Scientist: The target is adenosylmethionine decarboxylase from Pseudomonadota, an enzyme of polyamine synthesis. The site is a strand of its sheet, with the neighbouring helix and loops.

Target sequence: MTDSTVPIVPPGQHLLIDFWDARHLTDQARIECALRDAAEACGATILKLILHGFGEGAGITGVAILAESHISIHTWPELNYAALDVFMCGACDPQKALPSLRAHFEPKKEAVTAHYRGQISVQTNTASL

Starting minibinder, 63 residues: GILTVEIEGPNGVVSYRFSNDLPVRSERERLELALAQMRRFFADDPNYERLRAVIEARLRALA

A model of the two together, with the target as the first chain:
């Protein structure tokens, strides 16, 4: 035994999602369903869900506040673009939201950025003995 | 630096990006962290095997 290593689980699992050539970006009811379905796919509990439309044919911003953190969206229908993030605690699987979000928005091009949040690099090396 | 892998699939282009809070010390370390993130988040992704093949090929190229 050369050291006493405590496993470090990052506290946050963060997916940043970019959808280009996406559809349904002004439909507030459909966007609400998308956020609810995404949370359900991840086994998350919604505490509050807020959407705000910026006017007829304009974009929508929204957030689902979860016991496990949050899911957010902002749409730019003039660009056919949506930006989402799924941020959850380390025990959760935010990537499980992707199939339902893809089905809801039908993007032709997307980017998914996977980022660990709050990583702590702890290397407990045994001091030279 | 963010490692980016772009895959053209049946429903369009998907870009996978891998980053973290820790500084990486080498390209090998960056690729190894990306491989771990890929397994953690994308094991059930339809592009998993293609994504894995790209990252592993880049690792072999460093040898």
């Amino acid at each position: 035994m050369t050291d006493s290593t405590v496993p470090i689980v990052p506290p946050g699992q963060h997916l940043l999602i970019d959808f280009w050539d996406a559809r349904h970006l002004t439909d507030q009811a459909r966007i609400e369903c998308a956020l609810r379905d995404a949370a359900e796919a991840c086994g998350a509990t919604i505490l509050k869900l807020i959407l705000h439309g910026f006017g007829e044919g304009a974009g929508i911003t929204g957030v689902a506040i979860l016991a496990e953190s949050h899911i957010s969206i902002h749409t730019w229908p003039e660009l056919n673009y949506a930006a989402l993030d799924v941020f959850m605690c380390g025990a959760c699987d935010p990537q499980k939201a992707l199939p339902s979000l893809r089905a809801h928005f039908e993007p032709k091009k997307e980017a998914v950025t996977a980022h660990y949040r709050g990583q702590i690099s702890v290397q407990t090396n045994t001091a030279s003995l | 630096g963010i490692l980016t892998v772009e895959i053209e699939g049946p429903n369009g282009v998907v870009s996978y990006r891998f980053s973290n809070d820790l500084p990486v010390r080498s390209e090998r370390e960056r690729l190894e962290l990306a491989l771990a993130q890929m397994r953690r988040f994308f094991a059930d992704d339809p592009n998993y095997e293609r994504l894995r093949a790209v990252i592993e090929a880049r690792l072999r190229a460093l040898a």

How do they meet?

Colleague: Every structure here, and every verdict on binding, is computed rather than measured. The binder's second strand pairs with the target's backbone from K108 to A114, while its first helix and the following loop cover the area around target L15, P94 and Y116. Each step modifies the template, meaning the best design so far.

Scientist: What comes of V to A at position 13, V to L at 14 and D to E at 21?

Colleague: The predicted effect is strongly negative. In the template, binder V13 pairs with target K108 and E110, binder V14 rests against E110, and binder loop residue D21 hydrogen-bonds to target H115 and G118. The variant has no reliable placement, and the blame can't be apportioned.

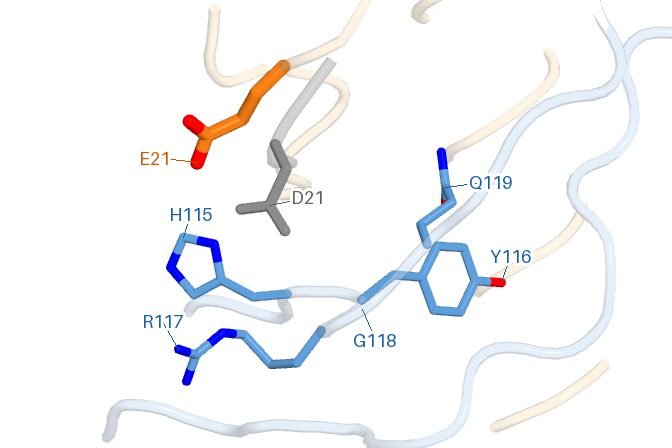
D to E at position 21 near target H115, G118 and Q119, with the old side chain gray, the new one orange and the target blue. In every panel, a dashed line is a polar contact in that particular model; the text counts only contacts that most of the models share.

Scientist: And V to Y at position 14 alone?

Colleague: That has a large negative predicted effect. Valine lies against target E110, whereas the tyrosine variant can't be docked with confidence. Perhaps a bulky ring doesn't fit beside the paired strands.

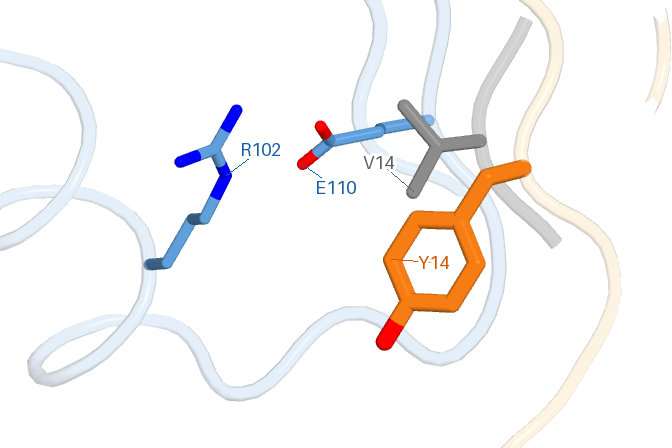
V to Y at position 14, with target R102 and E110.

Scientist: What about V to I at position 14 with S to I at 15?

Colleague: Sharply negative, in the prediction. Binder S15 normally pairs with the backbone of target E110 and V112 and touches A111, but now the pose is uncertain. Isoleucine generally suits strands, so crowding is a plausible cause, though this step doesn't separate the substitutions.

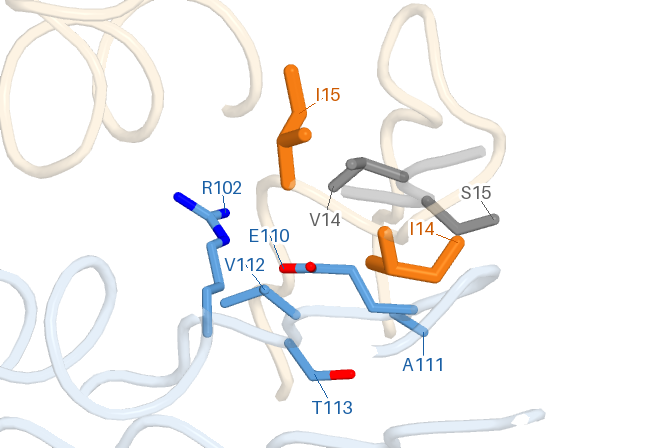
V to I at position 14 and S to I at 15, overlaid on the earlier pose, with target E110, A111 and V112.

Scientist: Suppose the only substitution is S to L at position 15.

Colleague: The predicted effect is again strongly negative, and no dependable complex emerges. Serine's spot against target A111 may be too tight for a larger side chain while the backbones stay paired.

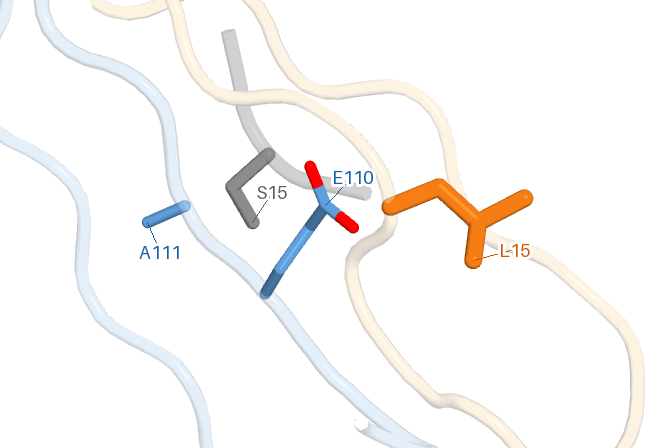
S to L at position 15, overlaid on the earlier pose, with target E110 and A111.

Scientist: How about L to R at position 33 and P to F at 46?

Colleague: The predicted effect is positive, and both enter the template. Helix position 33 has no steady target contact either way. Neither does the loop proline, but F46 lies against target R102, possibly because aromatic rings interact well with arginine's charged group. Binder S19 also gains packing with target H115, and binder R40 gains contacts with target Q13 and Y116. Neither substitution can claim the credit alone.

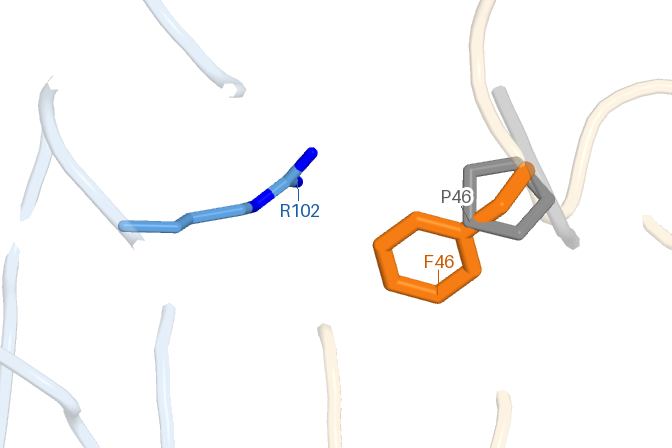
P to F at position 46, with target R102.

Scientist: In the same loop, what does A to T at position 43 do?

Colleague: It's about neutral in the prediction, so the template keeps alanine. The backbone hydrogen bond to target Q95 persists, and threonine adds another bond to that residue. It may merely replace one made with water.

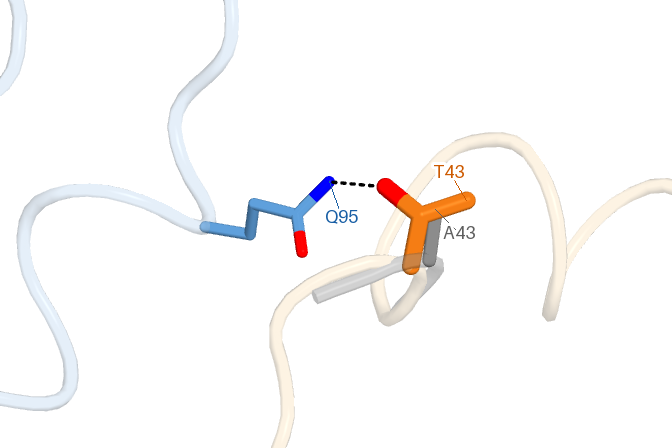
A to T at position 43, with target Q95.

Scientist: Take R to L at position 17, N to Q at 20 and R to Y at 25.

Colleague: Their predicted effect is strongly negative, with no trustworthy pose. In the template's strand, R17 forms a salt bridge with target D18, and N20 touches target Q119. Binder loop residue R25 has no steady partner. Leucine can't form that bridge, which may contribute.

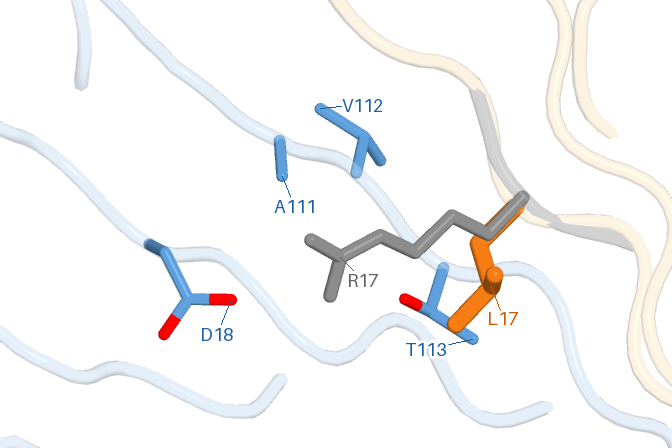
R to L at position 17, overlaid on the earlier pose, with target D18, A111 and T113.

Scientist: What follows from Q to M at position 37, M to A at 38 and A to T at 43?

Colleague: A positive predicted effect, and all three are carried forward. On the binder's helix, Q37 hydrogen-bonds to the backbone of target A114 and touches Y116. Methionine packs against both, which may suit that fairly nonpolar patch. Position 38 has no steady contact before or after, T43 retains the backbone bond to target Q95, and binder R40 loses a bond to target G90. Threonine alone is neutral, which points toward the helix substitutions without distinguishing them.

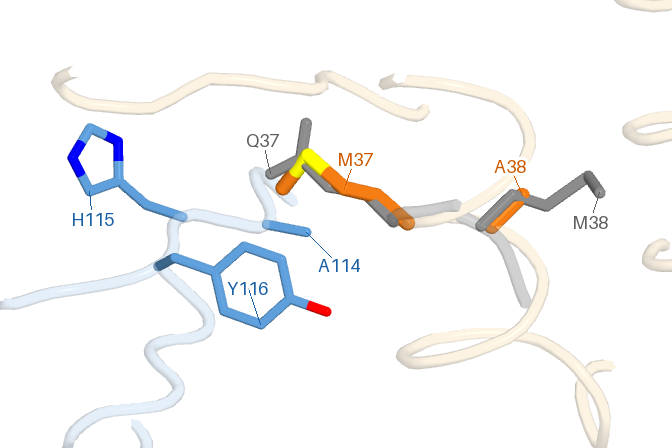
Q to M at position 37 and M to A at 38, with target A114, H115 and Y116.

Scientist: And N to D at position 11, R to Y at 17 and F to R at 41?

Colleague: The prediction is heavily negative, and the binder's placement is unresolved. Its loop residue N11 only grazes target P107, but R17 bridges to target D18, and F41 nestles among target Q13, L15, P94, A114 and Y116. Removing the bridge and putting a charge in that largely nonpolar patch could both hurt.

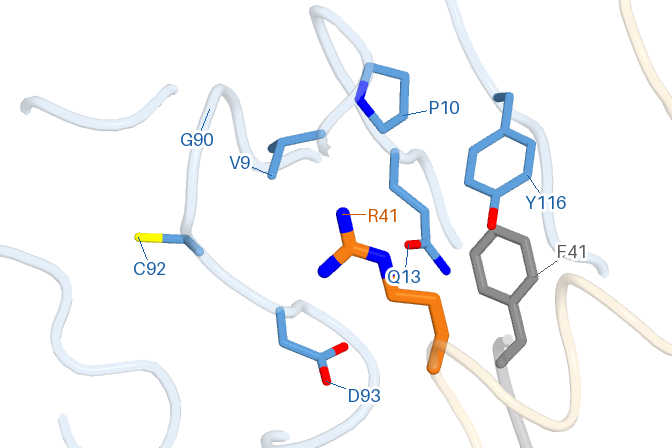
F to R at position 41, with target Q13, C92, D93 and Y116.

Scientist: What does N to M at position 20 do?

Colleague: Its predicted effect is positive, so M20 joins the template. The asparagine only brushes target H115 and Q119 from the end of the binder's strand, and methionine has no lasting contact. The contacts don't explain this gain.

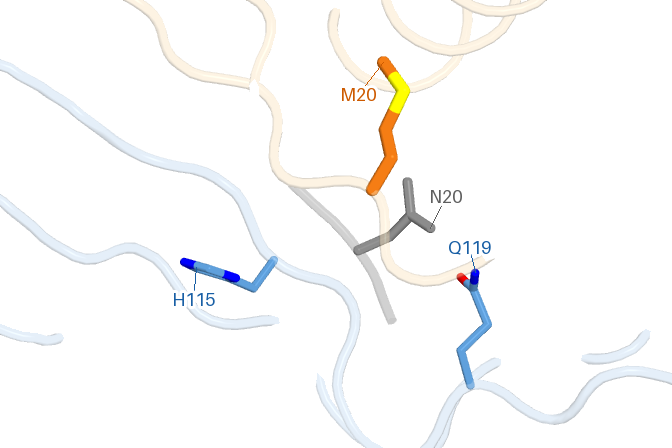
N to M at position 20, with target H115 and Q119.

Scientist: How does V to I at position 14 fare by itself?

Colleague: The predicted effect is roughly neutral, and valine stays. Isoleucine touches target E110 as valine does, although binder F46 loses its contact with target R102. A similar beta-branched shape seems acceptable, which casts suspicion on position 15 in the earlier double-isoleucine step.

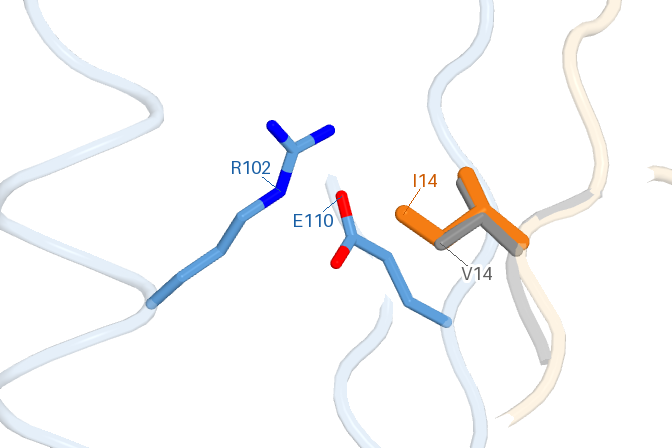
V to I at position 14, with target R102 and E110.

Scientist: And F to L at position 41?

Colleague: Negative, by prediction. Leucine still reaches target Q13, P94 and Y116 but misses L15 and A114, and binder R40 stops packing against target Q13. The patch appears to need the ring's breadth as well as its hydrophobicity.

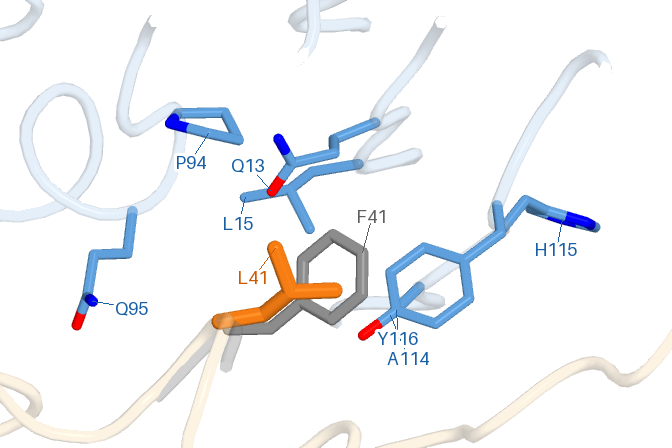
F to L at position 41, with target Q13, L15, P94, A114 and Y116.

Scientist: Consider S to N at position 15, R to Y at 17 and R to Q at 40.

Colleague: Together they have a large negative predicted effect. The strands stay paired, and binder N15 keeps serine's contacts. But binder Y17 lacks the salt bridge to target D18, while helix residue Q40 loses both the bridge to target D93 and the hydrogen bond to Q13. Those acidic residues probably favor positive partners, though no substitution is isolated.

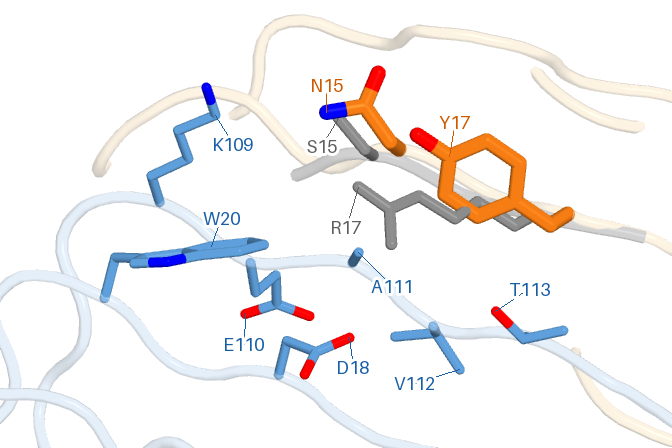
S to N at position 15 and R to Y at 17, with target D18, E110, A111 and T113.

Scientist: What about Y to E at position 16 with S to A at 19?

Colleague: The predicted effect is strongly negative, leaving no credible pose. On the binder's strand, Y16 only skims target R102 and V112, while S19 pairs with target A114 and hydrogen-bonds to H115. Alanine lacks serine's hydroxyl, and glutamate might unsettle the binder's fold. Either could matter.

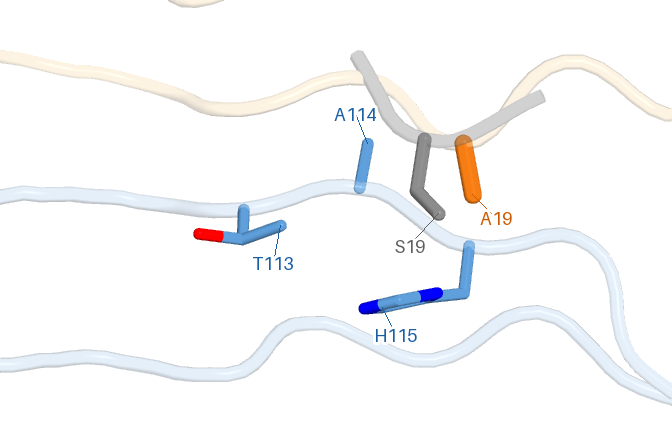
S to A at position 19, overlaid on the earlier pose, with target T113, A114 and H115.

Scientist: And F to I at position 41 with F to E at 46?

Colleague: That step comes out negative in the prediction. Isoleucine packs against target A114 and Y116 but gives up Q13, L15 and P94. Binder R40 also loses its contacts with target Q13, and binder D44 its packing with target Q95. Binder E46 trades packing for a salt bridge with target R102, and binder I41 and D45 gain backbone bonds to Q95, but these polar gains apparently don't compensate.

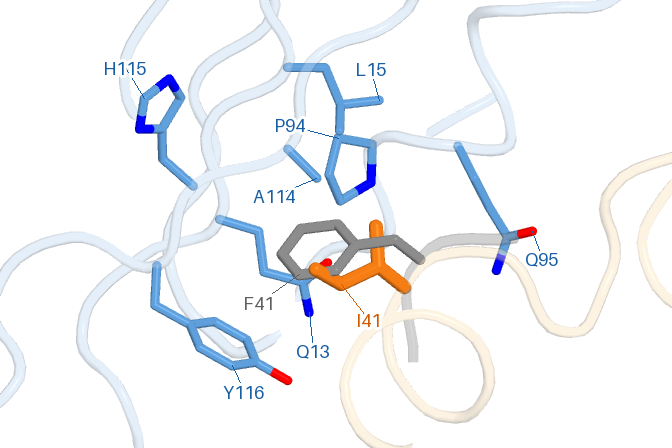
F to I at position 41, with target Q13, L15, P94, Q95, A114 and Y116.

Scientist: What happens with V to Y at position 13, F to Y at 18 and D to Y at 45?

Colleague: The predicted effect is markedly negative, and the variant can't be placed reliably. The template's V13 pairs with the target strand, its F18 lightly touches target A114, and its D45 forms a salt bridge with target R102. Losing that charge or enlarging the strand residues might be responsible.

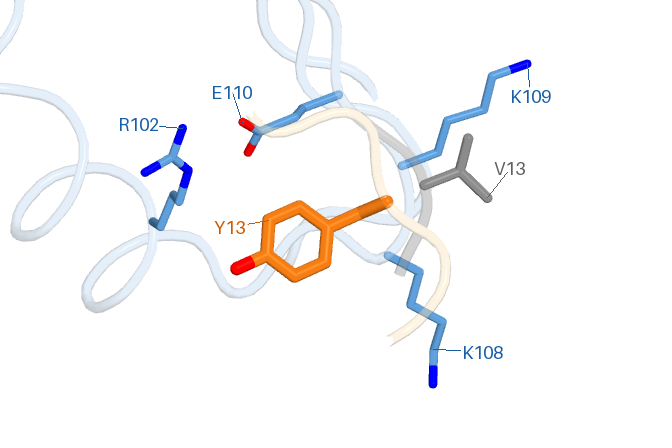
V to Y at position 13, with target R102, K108, K109 and E110.

Scientist: Which design is best overall?

Colleague: The one carrying N to M at position 20, L to R at 33, Q to M at 37, M to A at 38, A to T at 43 and P to F at 46. It is predicted to be far better than the start, with a confidently modelled interface.

Its sequence: GILTVEIEGPNGVVSYRFSMDLPVRSERERLERALAMARRFFTDDFNYERLRAVIEARLRALA

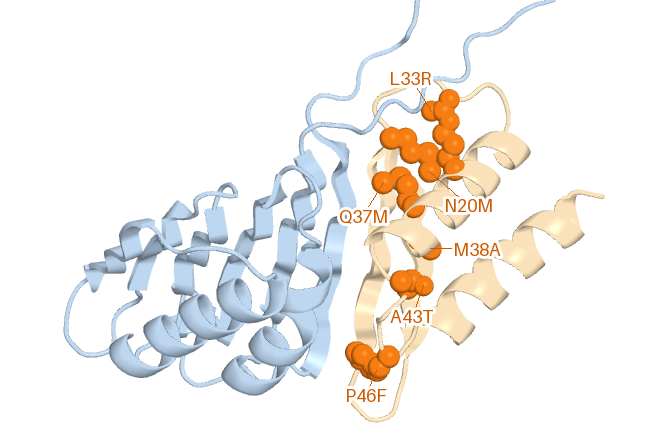
The whole final complex, with the target pale blue, the binder pale orange and side chains that differ from the start as orange spheres.

Scientist: So what does this target want from a binder?

Colleague: The predictions favor a strand that pairs through binder positions 13, 15, 17 and 19 with target K108 to A114. That goes with valine or isoleucine at 14, a small serine at 15 and, less certainly, serine at 19. They favor phenylalanine at 41 spanning the patch around target L15 and Y116, with nonpolar M37 and F42 alongside. Complementary charges appear useful too: binder R17, R40 and D45 face target D18, D93 and R102 respectively, with binder F46 also against R102. Methionine is favored at 20 for unclear reasons. The things to avoid are tyrosine at 14, bulk at 15, a smaller side chain at 41 and, judging from combined substitutions, removing those salt bridges.